Interviewer: A methionine on one strand of our target, an AraC-like ligand binding domain-containing protein from Mucilaginibacter, meets both CDR1 and CDR2 of a nanobody.

The target sequence is: MNTLTPFNMTELLHNDHYKIATIELAAGTNMPRHFSDCEGFLIVEKGSALLIYPGQTFELSSGSNLSIPPNEHHLIKVIEDFKAYLVLGNKSSVTFPNLS

The starting nanobody is: QVQLQESGGGLEQAGDSLRLSCAASGLTRTAPILGWFRQAPGKEREFVAYIQSFFNSIYYTNSVKGRFTISRDNAKNTVYLQMNSLKPEDTAVYYCARIKGLEGSITADAVDYWGQGTQVTVSS

In silico complex, binder last:
Amino acid sequence: MNTLTPFNMTELLHNDHYKIATIELAAGTNMPRHFSDCEGFLIVEKGSALLIYPGQTFELSSGSNLSIPPNEHHLIKVIEDFKAYLVLGNKSSVTFPNLS
Amino acid sequence: QVQLQESGGGLEQAGDSLRLSCAASGLTRTAPILGWFRQAPGKEREFVAYIQSFFNSIYYTNSVKGRFTISRDNAKNTVYLQMNSLKPEDTAVYYCARIKGLEGSITADAVDYWGQGTQVTVSS
């Protein structure tokens, strides 16, 4: 698996408080290790993936929804073609520390 | 359909500042990775900086860190490169680019759309 993660992202909303996008990732790809400076919320529409934190792993599938704590590094390994909705604060920033 | 139009290039003296703009069209409802490459005479295009539109993830090549700042304006679908403390080594044609995805090493092969380029010349 290469480290390239092609993003199929569609921005649905960006107001003065939050922003929402869909993200689509093909099976066998991953979101490399990253973190946000604000709390996020993830809603899985289809597919399956592993959400991996230091010391714990969550299985994601259609209908899964959960908050993503701020400043906690994690990665996502995609098992089946994956589509999810992501809600972030309108001024949030996401950092991928291993891409430099 | 996707079009990237750079502006703001010019002739500056070392130590001066210059701001480049890239107006993007054909990206309605997308959240792209937009960035800048540059090409000095006789050299290949090299990565300068990018920003991911939704994540606000920003990355710079080492030679410009602390001097250049990339930013964007959601309302105008425009990406900026603020270039401070210019050096003669910054002389190049600067290209706006759409980058296909996040990767740890950014080369021109990661680009699927290029702008036309804008010349920046820095004299001593």
């Amino acid at each position: 698996m290469n480290t390239l993660t092609p993003f199929n992202m569609t921005e649905l909303l960006h107001n003065d408080h939050y922003k929402i996008a869909t993200i689509e990732l093909a099976a066998g790809t991953n979101m490399p290790r990253h973190f946000s400076d604000c709390e996020g919320f993830l809603i899985v529409e289809k597919g399956s993936a592993l959400l991996i934190y230091p010391g714990q792993t969550f299985e994601l599938s259609s209908g899964s929804n959960l908050s993503i704590p701020p400043n906690e590094h994690h990665l996502i390994k995609v098992i089946e073609d994956f589509k999810a909705y992501l809600v972030l604060g309108n001024k949030s920033s996401v950092t991928f520390p291993n891409l430099s | 359909q996707v079009q990237l139009q750079e502006s703001g290039g010019g002739l500056e003296q070392a130590g001066d500042s210059l701001r480049l703009s890239c107006a993007a069209s054909g990206l309605t409802r997308t959240a792209p990775i937009l960035g800048w490459f540059r090409q000095a005479p006789g050299k290949e295009r090299e990565f300068v900086a990018y920003i991911q539109s939704f994540f606000n993830s920003i990355y710079y090549t080492n030679s410009v860190k602390g001097r250049f700042t990339i930013s964007r304006d959601n309302a105008k679908n425009t990406v900026y490169l603020q270039m401070n403390s210019l050096k003669p080594e910054d002389t190049a044609v600067y290209y706006c680019a759409r980058i296909k995805g996040l990767e740890g090493s950014i080369t021109a092969d990661a680009v699927d759309y290029w702008g036309q380029g804008t010349q920046v010349t820095v004299s001593s």

How should we read the comparisons?

Designer: Every structure and binding effect here is computed, not measured. Each variant is compared with the reference, the best design so far. Numbering is sequential along each chain, not an antibody scheme.

Interviewer: Take F54->Y with N56->L in CDR2. F54 lies against that methionine, target M9, plus E11, K19, I20, A21, L86 and L88. N56 touches target S93 and hydrogen-bonds to the S92 backbone.

Designer: Predicted affinity is far lower, with no reliable binding pose. Tyrosine's hydroxyl may suit this largely nonpolar patch poorly, though the pairing obscures the cause.

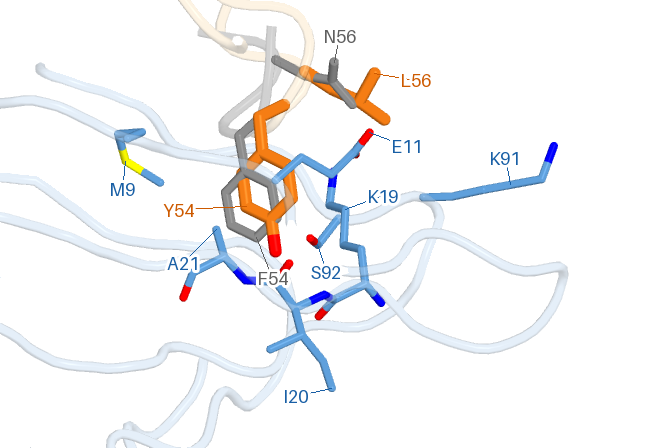
F54->Y and N56->L near target M9, K19 and S92, with old side chains gray, new ones orange and target residues blue. Dashes in these pictures mark polar contacts in a single prediction; a bond that most other predictions lack is treated as absent in the text.

Interviewer: What about F54->L with L102->V? In CDR3, L102 rests on target F7, F96 and L99.

Designer: The pair is predicted to be very harmful, and the nanobody's placement becomes uncertain. Both side chains shrink, possibly leaving gaps.

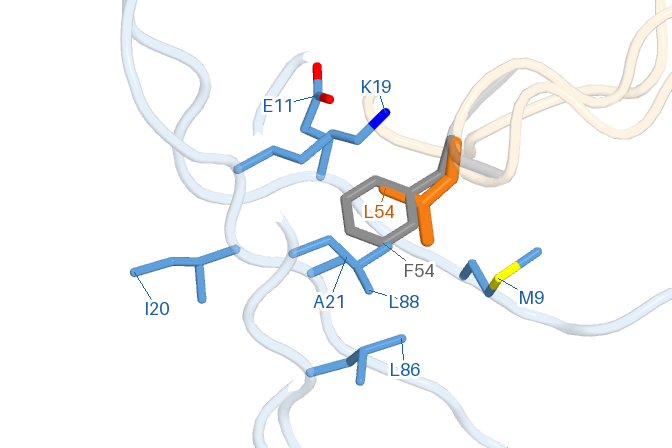
F54->L beside target M9, A21 and L88.

Interviewer: And F54->E alone, in that patch around target M9?

Designer: Predicted affinity is much lower, without a dependable pose. A charge among nonpolar side chains, near target E11, is probably costly.

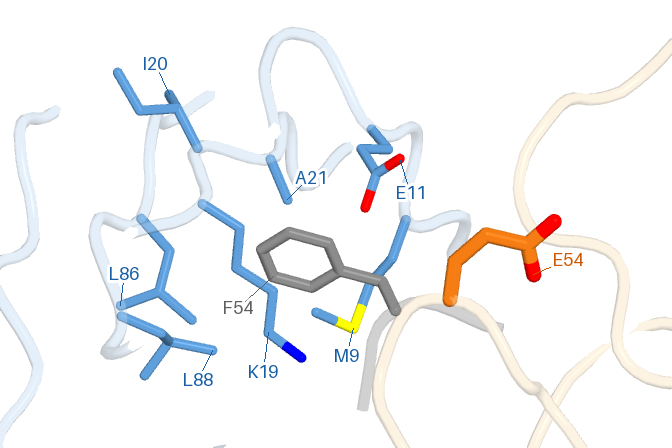
F54->E near target M9, E11 and K19.

Interviewer: Consider A31->T with L102->I. In CDR1, A31 touches target M9 and shares a backbone hydrogen bond with it; L102 meets target F7, F96 and L99.

Designer: Predicted affinity is lower. T31 keeps the bond, adds another and touches target E11. I102 retains leucine's partners, while binder S57 loses target F96. These contacts don't clearly explain the decline.

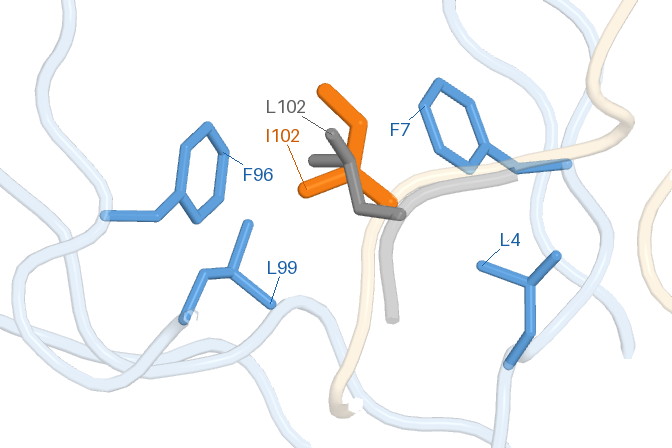
L102->I among target F7, F96 and L99.

Interviewer: How about F54->L with S57->Y? S57 touches target F96 and hydrogen-bonds to the V94 backbone.

Designer: That is predicted to be very harmful, leaving no trustworthy pose. Losing the ring at 54 could be responsible, as could crowding at 57.

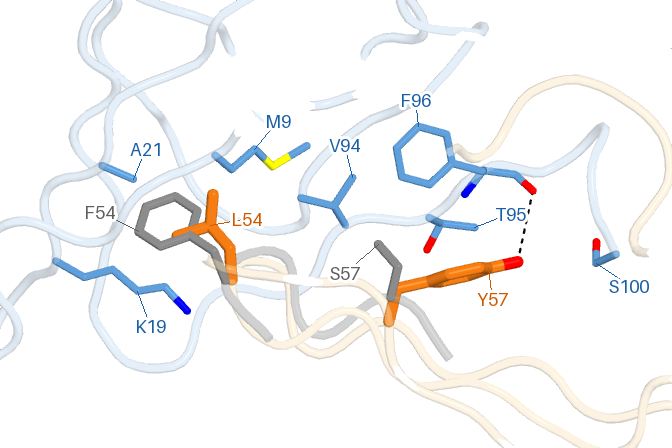
F54->L and S57->Y near target M9, V94 and F96.

Interviewer: Suppose N56->L, beside target S92 and S93, comes with E103->I. In CDR3, E103 only grazes target T3, L4 and L99.

Designer: Predicted affinity is about unchanged. L56 keeps target S93 but loses the S92 bond. I103 takes over target F96 and L99 from binder L102, so packing seems merely redistributed.

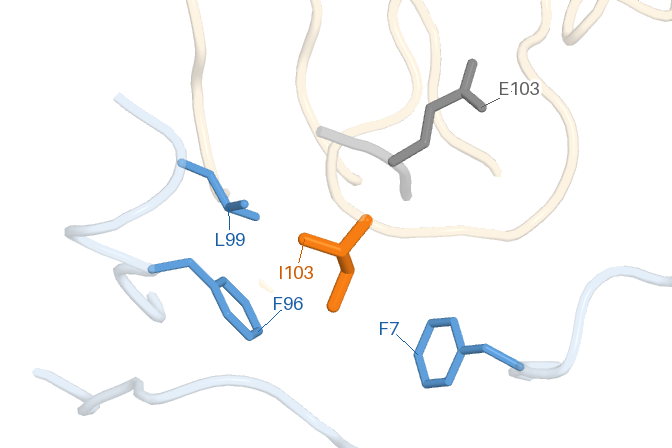
E103->I near target F96 and L99, with the old binder overlaid on the new pose.

Interviewer: What of F54->H with F55->I? F55 contacts target F7, M9, M31, L86, V94 and F96, and pairs with the V94 backbone.

Designer: Predicted affinity is far lower, and no convincing pose emerges. A more polar ring beside a beta-branched residue may fit this hydrophobic surface badly.

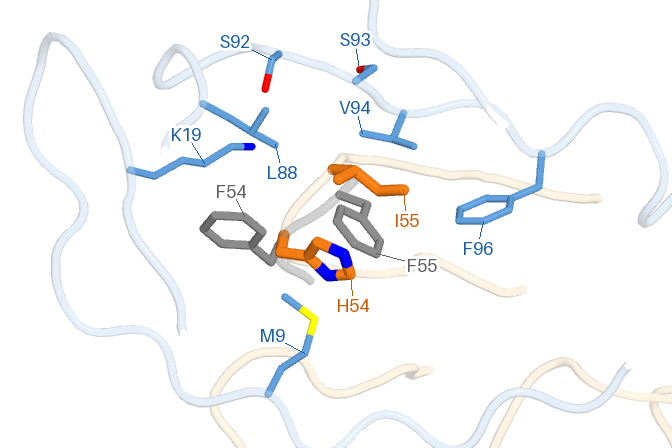
F54->H and F55->I overlaid on the earlier pose, near target M9, K19 and V94.

Interviewer: Take Y59->T in CDR2 with L102->F. Both original residues touch target L99.

Designer: Together they are predicted to be harmless, without benefit. T59 contacts target S100 instead, and F102 keeps target F7, F96 and L99, suggesting room for a larger hydrophobe.

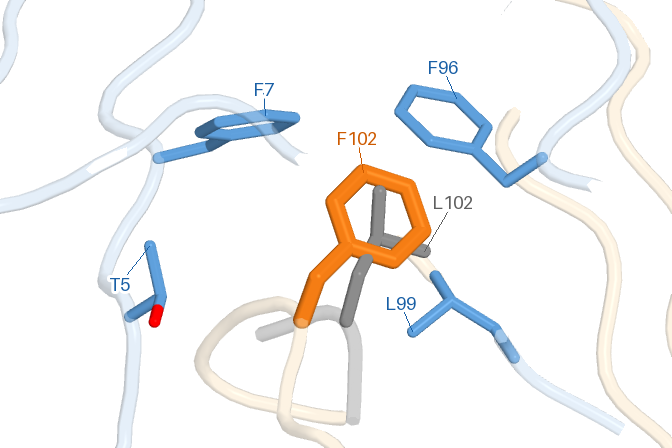
L102->F among target F7, F96 and L99.

Interviewer: And R29->L with Y50->P? R29, in CDR1, touches target T10 and pairs with the E11 backbone. Y50, in CDR2, brushes target L99.

Designer: This variant is predicted to be harmful. L29 keeps only the backbone bond and P50 has no stable contact, though binder F47 gains target S100. Proline might disturb the nanobody's strand, but neither substitution is isolated.

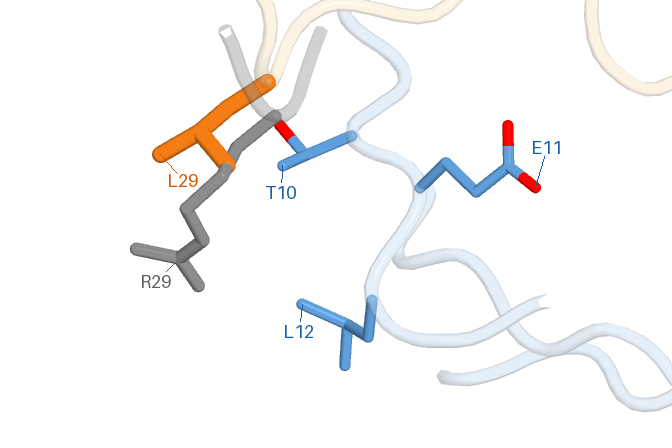
R29->L beside target T10, E11 and L12.

Interviewer: What does F54->L do by itself, against target M9, A21 and their neighbors?

Designer: Predicted affinity is much lower, with the pose unresolved. Hydrophobicity alone appears insufficient: this patch seems to need phenylalanine's broad, flat, nonpolar ring.

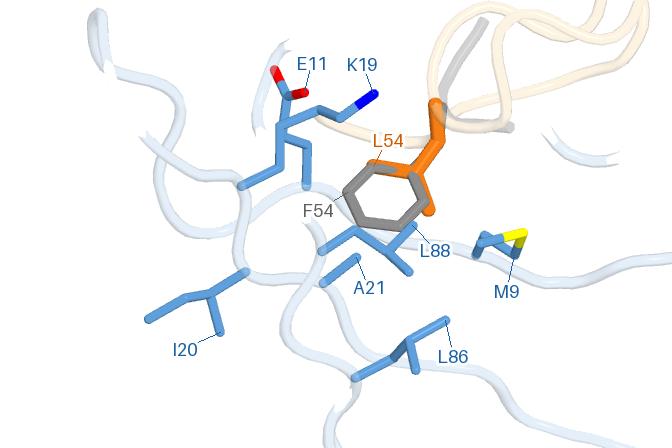
F54->L with target M9, A21, L86 and L88.

Interviewer: And F55->L alone, where the ring reaches target M31 and L86?

Designer: It is predicted to be harmless, leaving the reference as it is. L55 loses those contacts but holds target F7, M9, V94 and F96, plus the backbone bond. That apparently suffices.

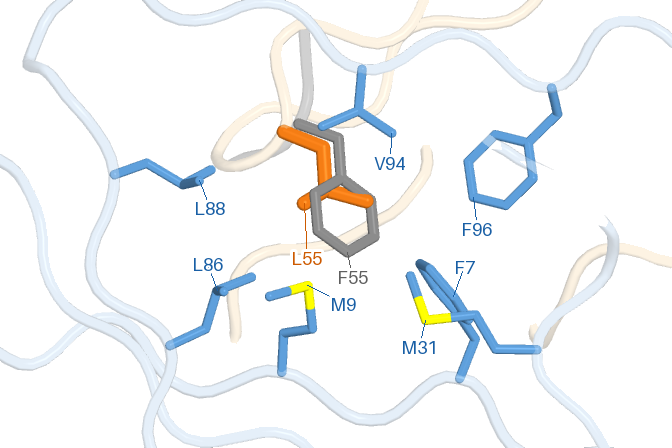
F55->L among target F7, M31, L86 and V94.

Interviewer: What if F55->L comes with S57->P? Both original residues hydrogen-bond to target V94.

Designer: Predicted affinity is far lower, with no credible pose. Since F55->L alone is tolerated, proline is the likely cause: it cannot donate a hydrogen bond and may distort the loop.

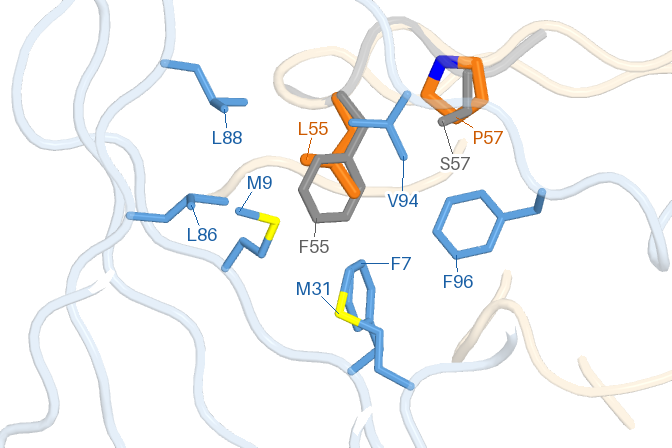
F55->L and S57->P near target V94 and F96.

Interviewer: Consider S105->V, at a CDR3 position without lasting target contact.

Designer: Predicted affinity stays about level. V105 merely skims target N2, probably too lightly to matter.

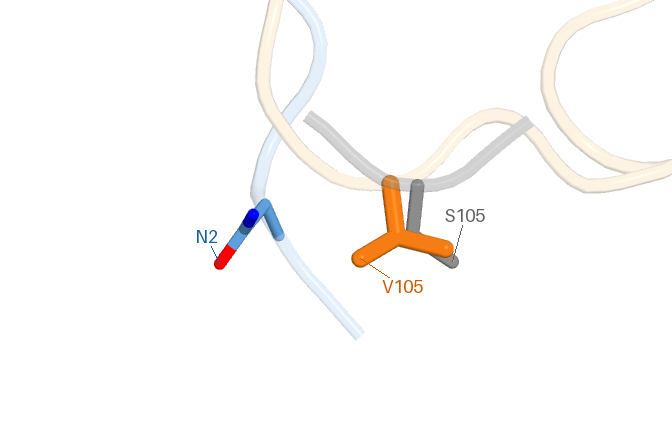
S105->V near target N2.

Interviewer: How about K100->P with E103->L? In CDR3, K100 lightly touches target P6 and F7, and E103 grazes target T3, L4 and L99.

Designer: They are predicted to be harmless but bring no gain. P100 makes no steady contact. L103 meets target F96 and L99, while binder F55, S57 and L102 shed some packing, plausibly cancelling the benefit.

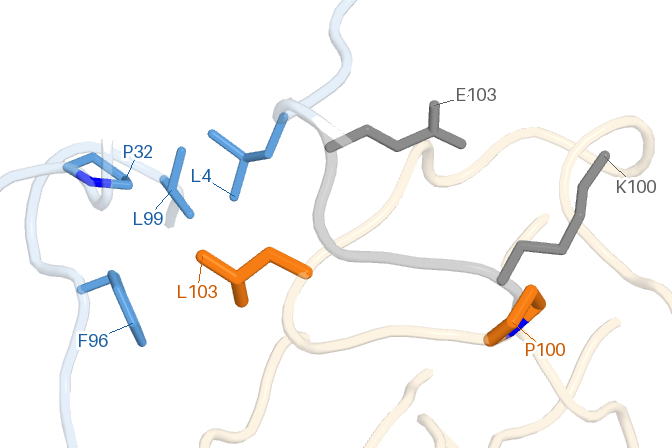
K100->P and E103->L near target L4, F96 and L99, with the old binder overlaid on the new pose.

Interviewer: Take F55->L, in the patch around target V94, with G101->R. In CDR3, G101 scarcely reaches target T5 and P6.

Designer: Predicted affinity is higher, and this becomes the reference. R101 lies against target L4; binder Y50 gains target L99, and binder S105 hydrogen-bonds to target S100. With F55->L neutral alone, arginine's reach probably supplies the gain, though it may depend on L55.

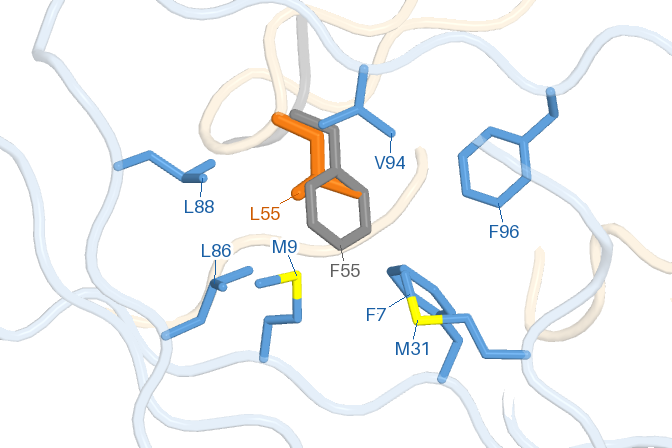
F55->L amid target F7, M9, V94 and F96.

Interviewer: On that reference, what about A31->I with A110->L? A31 contacts target M9, while A110, in CDR3, has no steady partner.

Designer: The pair is predicted to be helpful, and both carry forward. I31 keeps the backbone bond to target M9 and reaches E11; L110 stays off the target. Binder R101 gains target P6 and binder G104 bonds to target S100, while backbone bonds to target E11 and F7 disappear. Isoleucine's packing may help, but credit cannot be assigned.

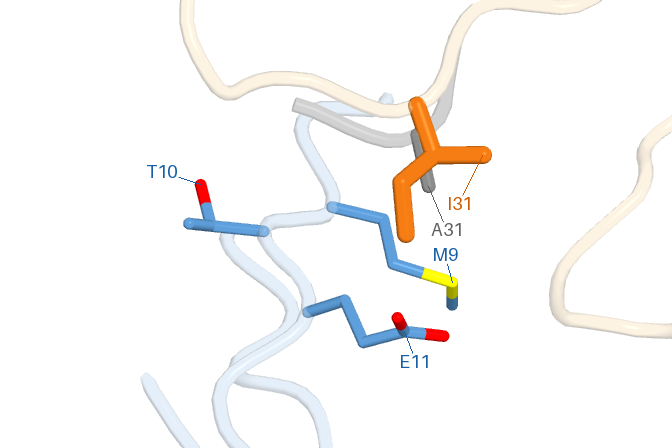
A31->I beside target M9, T10 and E11.

Interviewer: And K100->A? Here the lysine only brushes target L4, P6 and F7.

Designer: Predicted affinity is higher, so the substitution is kept. A100 nestles against target L4 and P6 and pairs with the F7 backbone. Binder R101 trades target P6 for T29 and a hydrogen bond to the T5 backbone. A small side chain probably lets the chains approach, while retaining the amide hydrogen that proline lacks.

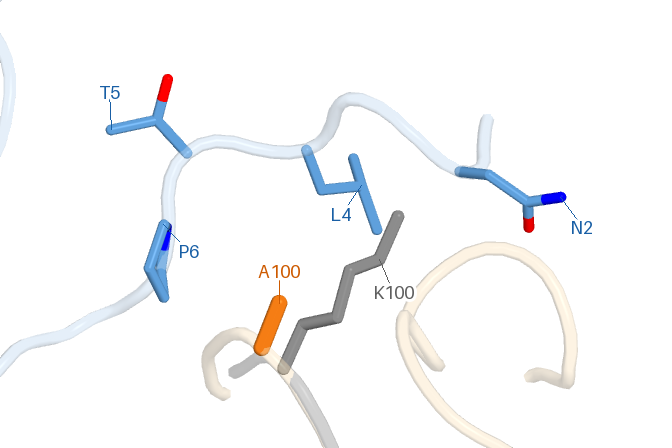
K100->A near target L4, T5 and P6.

Interviewer: Which design comes out best overall?

Designer: The one carrying A31->I, F55->L, K100->A, G101->R and A110->L. Its predicted affinity is far higher than the starting nanobody's, and its interface is confidently modelled.

Its sequence is: QVQLQESGGGLEQAGDSLRLSCAASGLTRTIPILGWFRQAPGKEREFVAYIQSFLNSIYYTNSVKGRFTISRDNAKNTVYLQMNSLKPEDTAVYYCARIARLEGSITADLVDYWGQGTQVTVSS

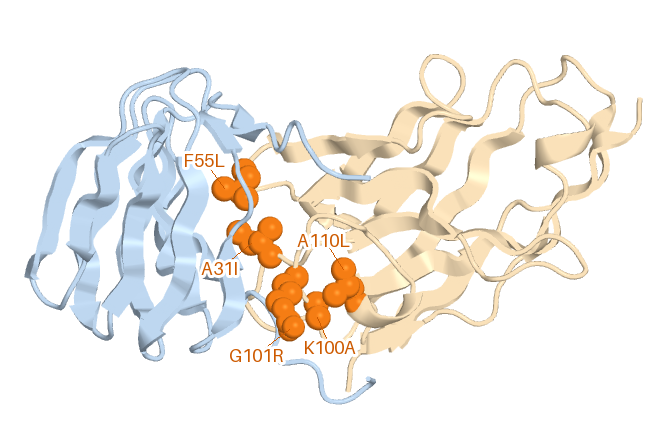
The final complex, with the target pale blue, the binder pale orange and substituted side chains as orange spheres.

Interviewer: So what does this target want from a binder?

Designer: The predictions favor phenylalanine at binder position 54, against target M9, A21 and L88, and leucine or phenylalanine at 55. They favor backbone hydrogen bonds from binder 31, 55 and 100 to target M9, V94 and F7, respectively, with S57 also bonding to target V94. In CDR3, they favor a small residue at 100, probably arginine at 101, and a hydrophobe at 102 against target F96. Binder I31 and L110 are supported only as a pair.

They argue against replacing F54, even conservatively, and against proline at 57 and possibly 50. Extra hydrophobes at 103 or 105, which seem only to reshuffle contacts or graze the target, offer no predicted gain.